The starting design is an 87-residue minibinder that settles into no reliable position on its target, a HutD/Ves family protein from an unclassified Mameliella. All structures here are predictions, and the binding outcomes are computed from their interfaces rather than measured.

Target sequence: MNHACRFIGPEDWTDMAWRNGGGTTSDICAEMRDGTLFWRLSTAIVDRDGPYSVFPGLTRISTVIEGRGTRIAKAGTDDWHEIAPLVPTSIDGTRPIEGRLVNGPVRYLNLFFDPVRLAGRVSVIRLNGSVRSENAPSAIFCVVGRCAIATSPRFSINAKTLAMDIPARTLLTGAATLLSVVLHPT

Starting design: MKISEIKAEAEVLEDTKDELILKVIVKTDVDGVLFSSPGNRTVLKKDYPGLSQEELVKLVLKTSKKRFRERVERVLKINPNPKNQQP

Predicted structure:
């Protein structure tokens, strides 16, 4: 947990094709604690409308990072809500959800976490120059572009690369769209 | 649920004085679901003095299978029924 920054790119993902042929899920990183899932980051390509997996006991924050967006509803209802590109959306992961594509395939970045033990948020950073990261330790996922991270030693990440364990208020420099992930104990 | 035999293949992309660059594909089946992890691997020859290209390829394949198994096992702890995997 008190480690140097870790970097996880697409070559380190584990891909799973869905049985229904409607997409692929890739596991990026996760932590188990006391025998249960503490948090998980995944990415999913969604090629067709359909149900989303249920994850008992977890909160889900989903962000469309490629494509034109989706609509979601609690299964069996007409209460549809739009998930626009680059708008992180919090979803109770224990509920059955139906998803529809707005226009063509999308890619999600998904954060799952145990809301009894953690609070979580996802923010979008549109980097053009320099900014400081969150006032708390965070993970940074690069959607597009490139970002230098002023840790010791200094690193750069590019599209589809996750940097873990970024110290609070770390200088980020470059031209990129980033997702900032913060998890903290409740 | 049991992980099937992990299959790994490598293609030599570059073999220079300093580096061997391989395209590596690993895959396995778990209860009818295909798991895979394609990616490039760079081997620094200074780290393995005296090994031939063939020996380096075998080492990369063995290491890639081990890492892939560990990642699949982690995913299965998260989702023990992978045939229900969806977004």
């Amino acid at each position: 947990m008190n480690h140097a920054c870790r970097f996880i790119g697409p070559e380190d993902w584990t891909d799973m094709a869905w049985r229904n042929g409607g997409g692929t899920t890739s596991d990026i990183c996760a932590e188990m604690r006391d025998g249960t899932l503490f948090w998980r980051l995944s990415t999913a390509i969604v090629d067709r409308d359909g149900p989303y997996s249920v994850f008992p006991g977890l909160t889900r924050i989903s962000t469309v990072i490629e494509g034109r967006g989706t609509r979601i509803a609690k299964a069996g209802t007409d209460d549809w809500h739009e998930i626009a590109p680059l708008v992180p959306t919090s979803i109770d992961g224990t509920r059955p959800i139906e998803g529809r594509l707005v226009n063509g395939p999308v890619r999600y970045l998904n954060l799952f976490f145990d809301p009894v033990r953690l609070a979580g948020r996802v923010s979008v950073i549109r980097l053009n120059g320099s900014v400081r990261s969150e006032n708390a330790p965070s993970a940074i996922f690069c959607v597009v572009g490139r970002c230098a991270i002023a840790t010791s030693p200094r690193f750069s990440i590019n599209a589809k690369t996750l940097a873990m364990d970024i110290p609070a208020r770390t200088l980020l420099t470059g031209a990129a769209t980033l997702l900032s992930v913060v998890l903290h104990p409740t | 649920m049991k992980i099937s035999e992990i299959k790994a293949e490598a293609e030599v992309l570059e073999d220079t004085k300093d580096e061997l660059i391989l395209k590596v594909i690993v895959k396995t089946d778990v209860d009818g679901v295909l798991f895979s992890s394609p990616g490039n691997r760079t081997v620094l020859k200074k780290d393995y003095p005296g090994l031939s290209q063939e020996e380096l390829v075998k080492l990369v394949l063995k290491t890639s299978k081990k890492r892939f198994r560990e990642r699949v096992e982690r995913v299965l702890k998260i989702n023990p029924n992978p045939k229900n995997q969806q977004p």

Each round mutates the parent sequence, meaning the best design so far, and is judged against it.

Problem: What does L34P/N79L, in the binder's third strand and the loop after its helix, do to the starting design?

Solution: The predicted effect is strongly positive, and this becomes the parent sequence. The binder now has a defined pose, with P34 resting on target A17 and hydrogen bonding to it backbone to backbone. L79 only grazes target R40 and F55. Proline may fix the strand in a shape suited to pairing, but the pair shares the credit.

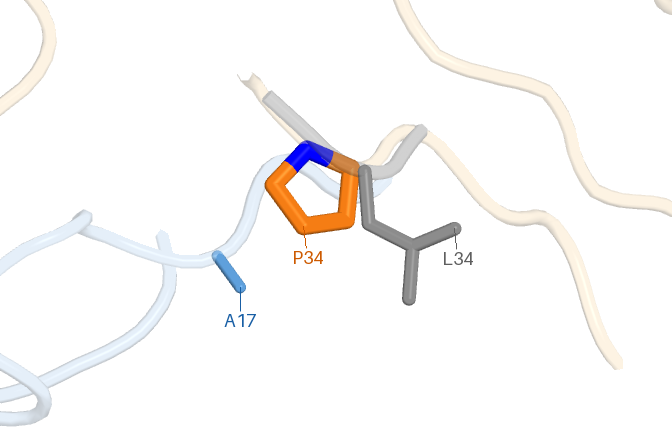
L34P beside target A17, with the old side chain in gray, the new one in orange and the target in blue. The close-ups each come from a single predicted structure, whose polar contacts are dashed; some don't hold up in repeat predictions, and the text doesn't count them.

Problem: Further along that strand, how does N40F fare?

Solution: It is expected to hurt and is dropped. Asparagine and phenylalanine both just brush target E11, so the ring gains no packing, and the contacts leave the decline unexplained.

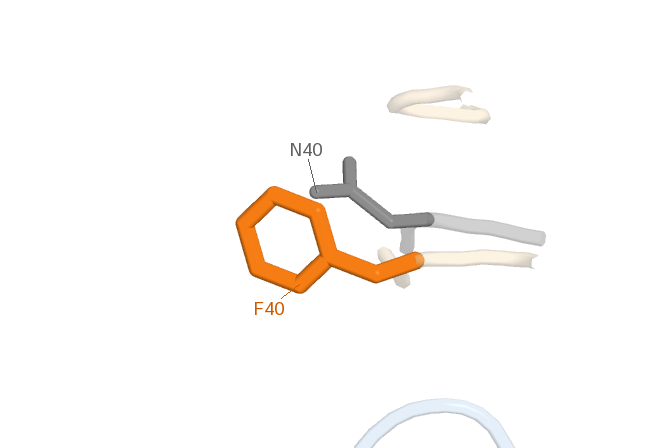
N40F, with no target residue near enough to draw.

Problem: What happens with R41N/Q86R, in the strand and the C-terminal tail?

Solution: The binder is less likely to bind, by the model, so the parent sequence stays. R41 lies against target E11 and hydrogen bonds to its backbone, while the shorter asparagine makes no lasting contact. R86 keeps glutamine's packing on target W18 and adds P51 packing and a bond to the G21 backbone, but gives up the N20 bond and the backbone pairing with S53. Binder N84 and Q85 also lose bonds to target S53. Either site could be responsible.

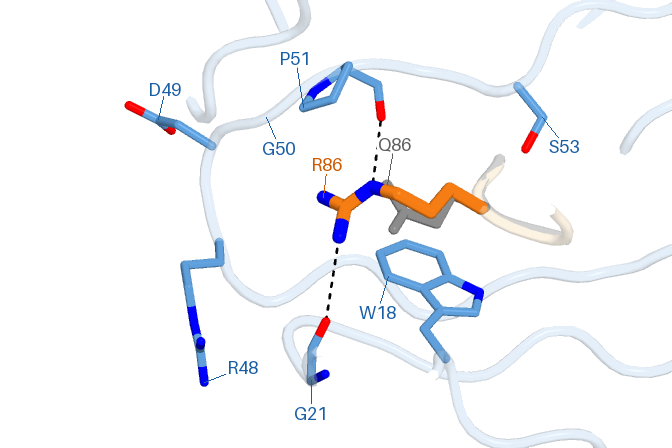
Q86R among target W18, G21, P51 and S53.

Problem: What comes of replacing the strand and tail prolines with P38N/P87A?

Solution: This is predicted to be advantageous, and both mutations are carried forward. Position 38 stays at the fringe, near target P10 and E11. A87 retains packing on target W18 and Y52 and a backbone bond to R60, adding one to N110, although proline's contacts with V46, Y108 and S53 go. In the helix, binder R71 gains a salt bridge to target D12. Removing prolines may let the chain settle differently, but neither mutation is tested alone.

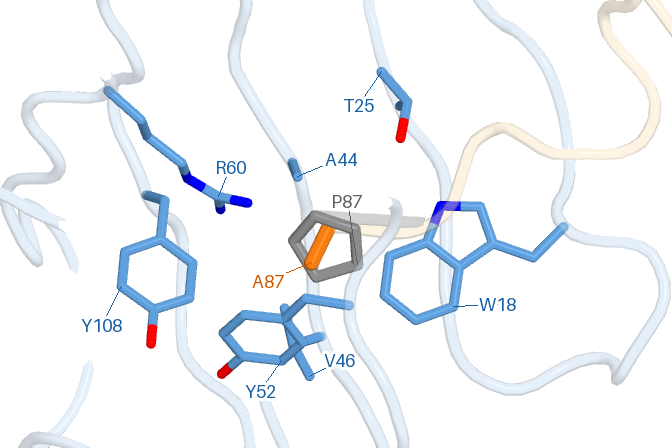
P87A near target W18, V46, Y52 and R60.

Problem: How does the tail respond to K83N/A87S?

Solution: The pair is predicted to be tolerated, with no clear gain, and is not kept. N83 replaces a positive charge close to target R19 with a hydrogen bond to it. S87 adds a side-chain bond to target R60 but loses alanine's packing on W18. These trades may roughly cancel.

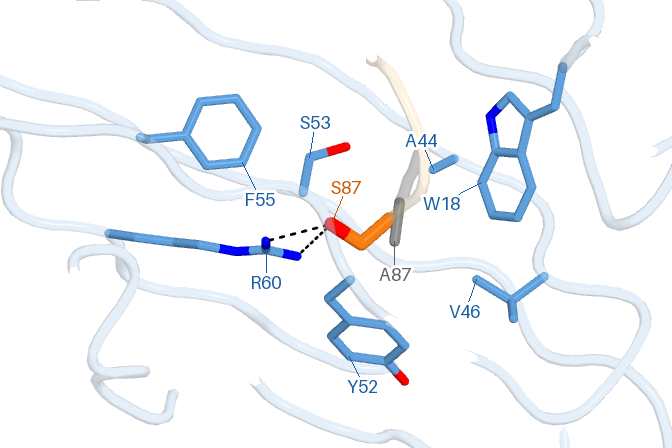
A87S near target W18, Y52 and R60.

Problem: What about longer side chains in the strand and tail, with S36R/N84Q?

Solution: The predicted effect is negative, and both are discarded. Position 36 still pairs with the backbone of target D15, and the backbone at 84 still bonds to target S53. Neither new side chain adds a contact, while binder I78 loses its packing on target M32. The extra bulk may shift the binder slightly.

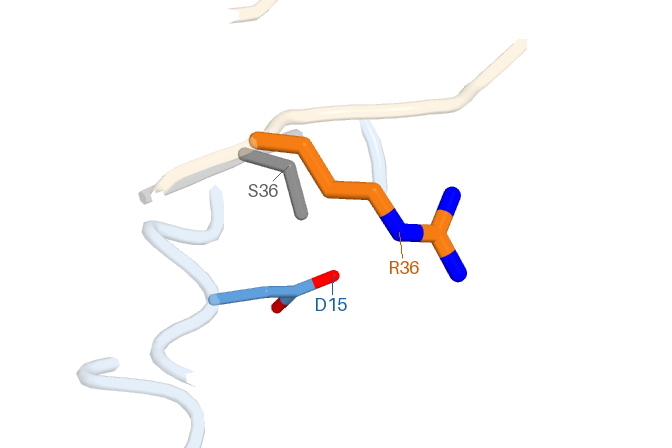
S36R beside target D15.

Problem: How does N40D/K46R, in the strand and the loop beyond it, compare?

Solution: The model sees little difference, and the parent sequence stands. D40 skims target E11 as asparagine does, and neither lysine nor arginine at 46 holds a target contact. Both swaps roughly preserve size at the margins of the site, which may explain the tolerance.

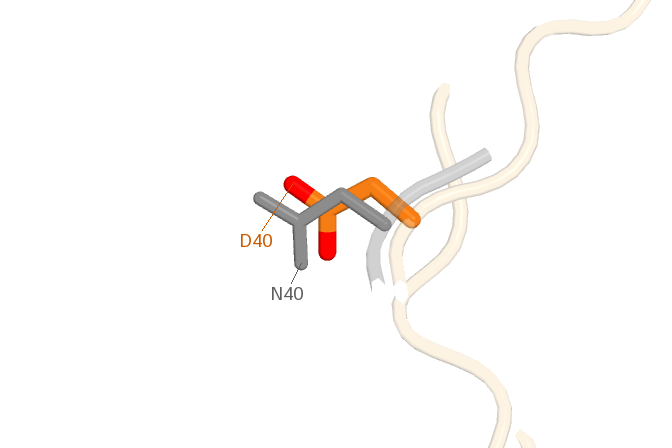
N40D, with no target residue within drawing range.

Problem: What follows from F35V, in the binder's third strand?

Solution: Binding becomes less likely, by the model, so phenylalanine stays. Its ring covers target T14 and M16, whereas valine reaches only M16. This single mutation suggests that the patch needs a large side chain as well as a hydrophobic one.

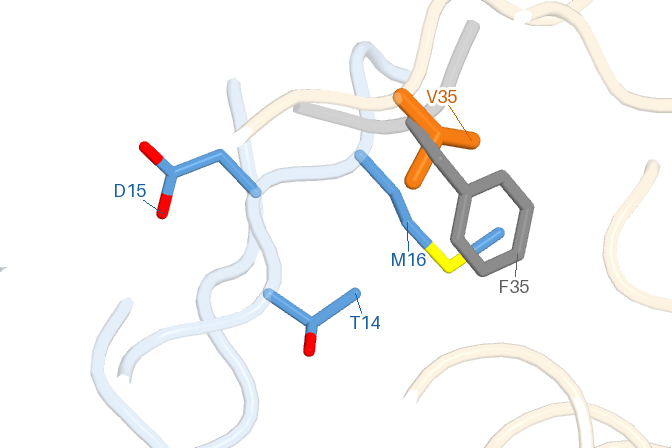
F35V against target T14, D15 and M16.

Problem: What is the effect of G39A/L79I, in the strand and just past the helix?

Solution: Together they are expected to hurt, and neither is retained. A39 packs on target E11, which glycine hardly reaches, and I79 lies on target M16 and R40 just as leucine does. However, binder S37 loses its bonds to the backbone of target E11 and W13, and binder R71 loses its D12 salt bridge. New tail bonds to target S53 and V54 evidently do not compensate. The added methyl at 39 may displace the strand, though L79I could contribute.

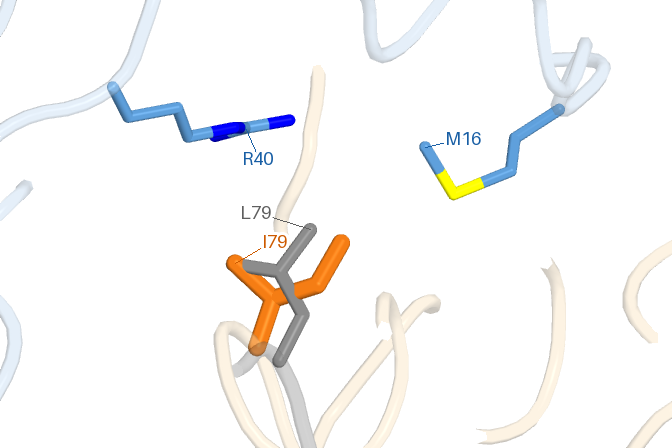
L79I against target M16 and R40.

Problem: How does the binder take R71H/Q86E, in the helix and tail?

Solution: This is predicted to be severely damaging and is set aside. Histidine gives up arginine's hold on target E11 and D12, salt bridge included, and contacts T14 instead. Binder F35 and V75 lose their packing on that threonine. E86 leaves target W18, N20, P51 and S53 for a site by T25, F55 and F112, forming a salt bridge to target R40. Even with this new charge pair, disturbing both regions appears costly.

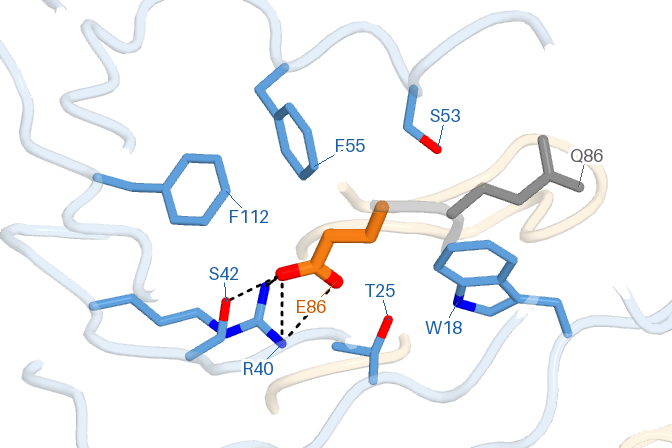
Q86E among target T25, R40, S42, F55 and F112.

Problem: What does Q86Y do in the tail?

Solution: It is expected to help, and it joins the parent sequence. Glutamine packs on target W18 and hydrogen bonds to N20 and the P51 backbone. Tyrosine instead packs against W18, N20, P51 and Y52, while its backbone bonds to target T25 and S53. Binder A87 regains backbone pairing with target S53, and binder L79 packs on target F55. A broad, flat ring probably fills this aromatic and proline-lined surface better than an amide does.

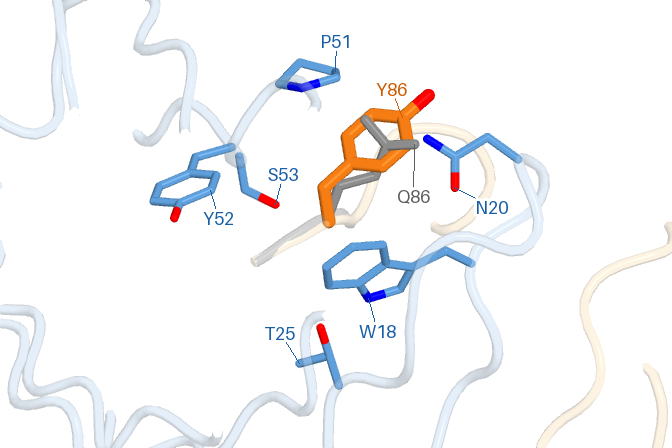
Q86Y among target W18, N20, P51 and Y52.

Problem: Where does R71H/L79F, in and just after the helix, leave the design?

Solution: It is far less likely to bind, by the model, and the parent sequence is unchanged. Histidine is shorter and mostly uncharged, and only grazes target D12, where arginine packs and forms a salt bridge and a hydrogen bond. F79 keeps target R40 and F55 but loses M16. New tail bonds to target R19 do not rescue it. Both histidine variants at 71 do badly, though each carries another mutation.

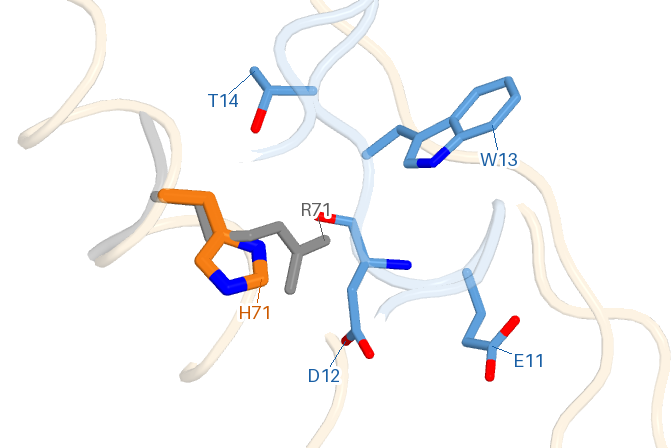
R71H near target E11, D12 and T14.

Problem: How does R69Y, also in the helix, turn out?

Solution: The predicted effect is neutral, and it is not adopted. Neither residue has a stable contact with the target, so the lost charge probably matters little at the interface.

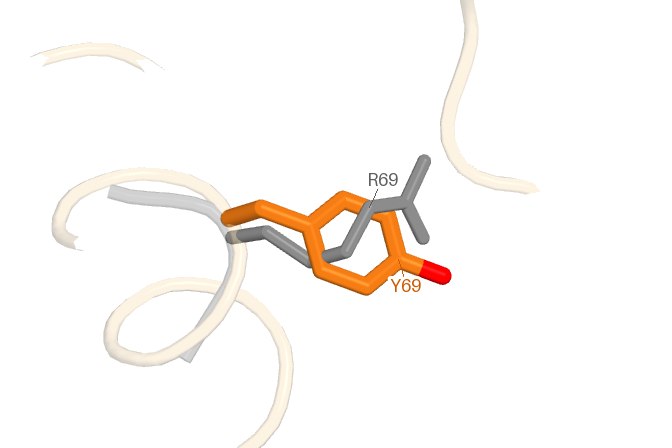
R69Y, with no target residue close enough to show.

Problem: What results from R41M/A87R, in the strand and at the chain's end?

Solution: The predicted effect is strongly negative, and both are rejected. Methionine loses R41's contacts with target E11 and its salt bridge to D12. R87 reaches the backbone of target R48, G50 and P51, but its own backbone no longer pairs with S53, and binder Y86 comes off target N20 and Y52. The long side chain may crowd the tyrosine, although the loss of R41 could account for much of the decline.

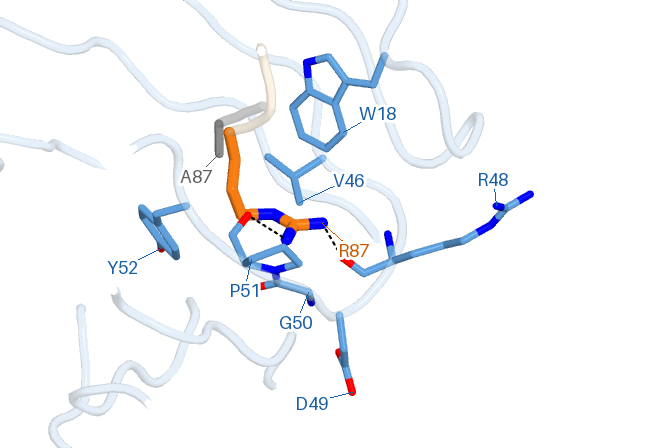
A87R among target W18, R48, G50, P51 and Y52.

Problem: What does L51M change, in the loop before the helix?

Solution: It is predicted to be tolerated without benefit, so leucine remains. The two hydrophobic side chains are similar in size, and neither engages the target steadily.

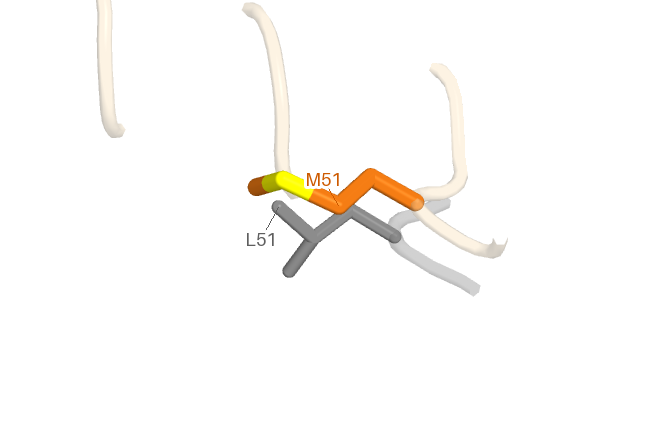
L51M, with no target residue near enough to appear.

Problem: What happens with R71L alone, in the helix?

Solution: This is predicted to be damaging, and arginine is kept. Leucine still packs on target D12 but can form neither the salt bridge nor the hydrogen bond to its backbone. Binder Q85 gains a bond to target T25, apparently too little to compensate. Alongside the histidine variants, this suggests that D12 needs a long, positively charged partner.

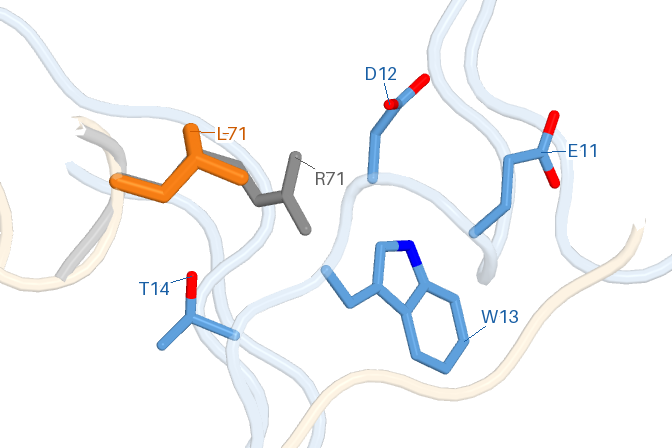
R71L near target E11, D12 and T14.

The best design overall comes from the Q86Y round. It carries L34P/P38N/N79L/Q86Y/P87A, has a confidently modelled interface, and is predicted to bind far better than the start.

Final design: MKISEIKAEAEVLEDTKDELILKVIVKTDVDGVPFSSNGNRTVLKKDYPGLSQEELVKLVLKTSKKRFRERVERVLKILPNPKNQYA

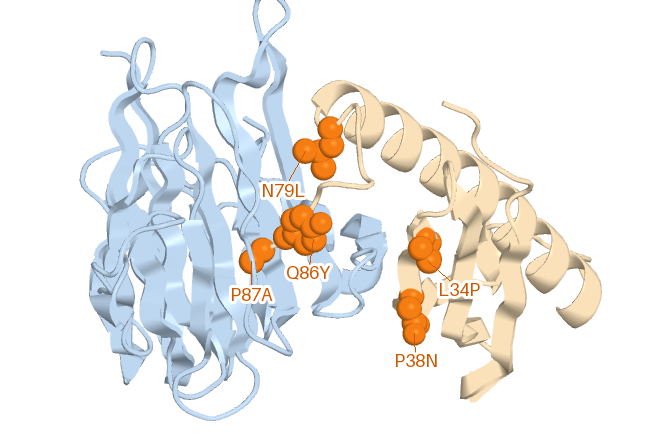
The final complex, with the target in pale blue, the binder in pale orange and the side chains that differ from the start as orange spheres.

The predictions favor a binder strand laid along the target's own, with P34 and S36 pairing with the backbone of target A17 and D15, and S37 bonding to that of E11 and W13. They favor arginines at binder 41 and 71 for the acidic target E11 and D12. Hydrophobic packing comes from a large ring at binder 35, over target T14 and M16, supported by binder V75 and L79 on M16 and binder I78 on target M32 and L37. In the tail, the model prefers tyrosine at 86 against target W18, N20, P51 and Y52, followed by a small residue whose backbone can reach target S53 and R60.

The predictions argue against shrinking F35, replacing either interface arginine or placing phenylalanine at binder 40. Less certainly, since these come from paired mutations, they disfavor charged side chains at 86 or 87 and added bulk at 36, 39 or 84. The substitutions tried at binder 46, 51 and 69, away from the target, offer no predicted gain.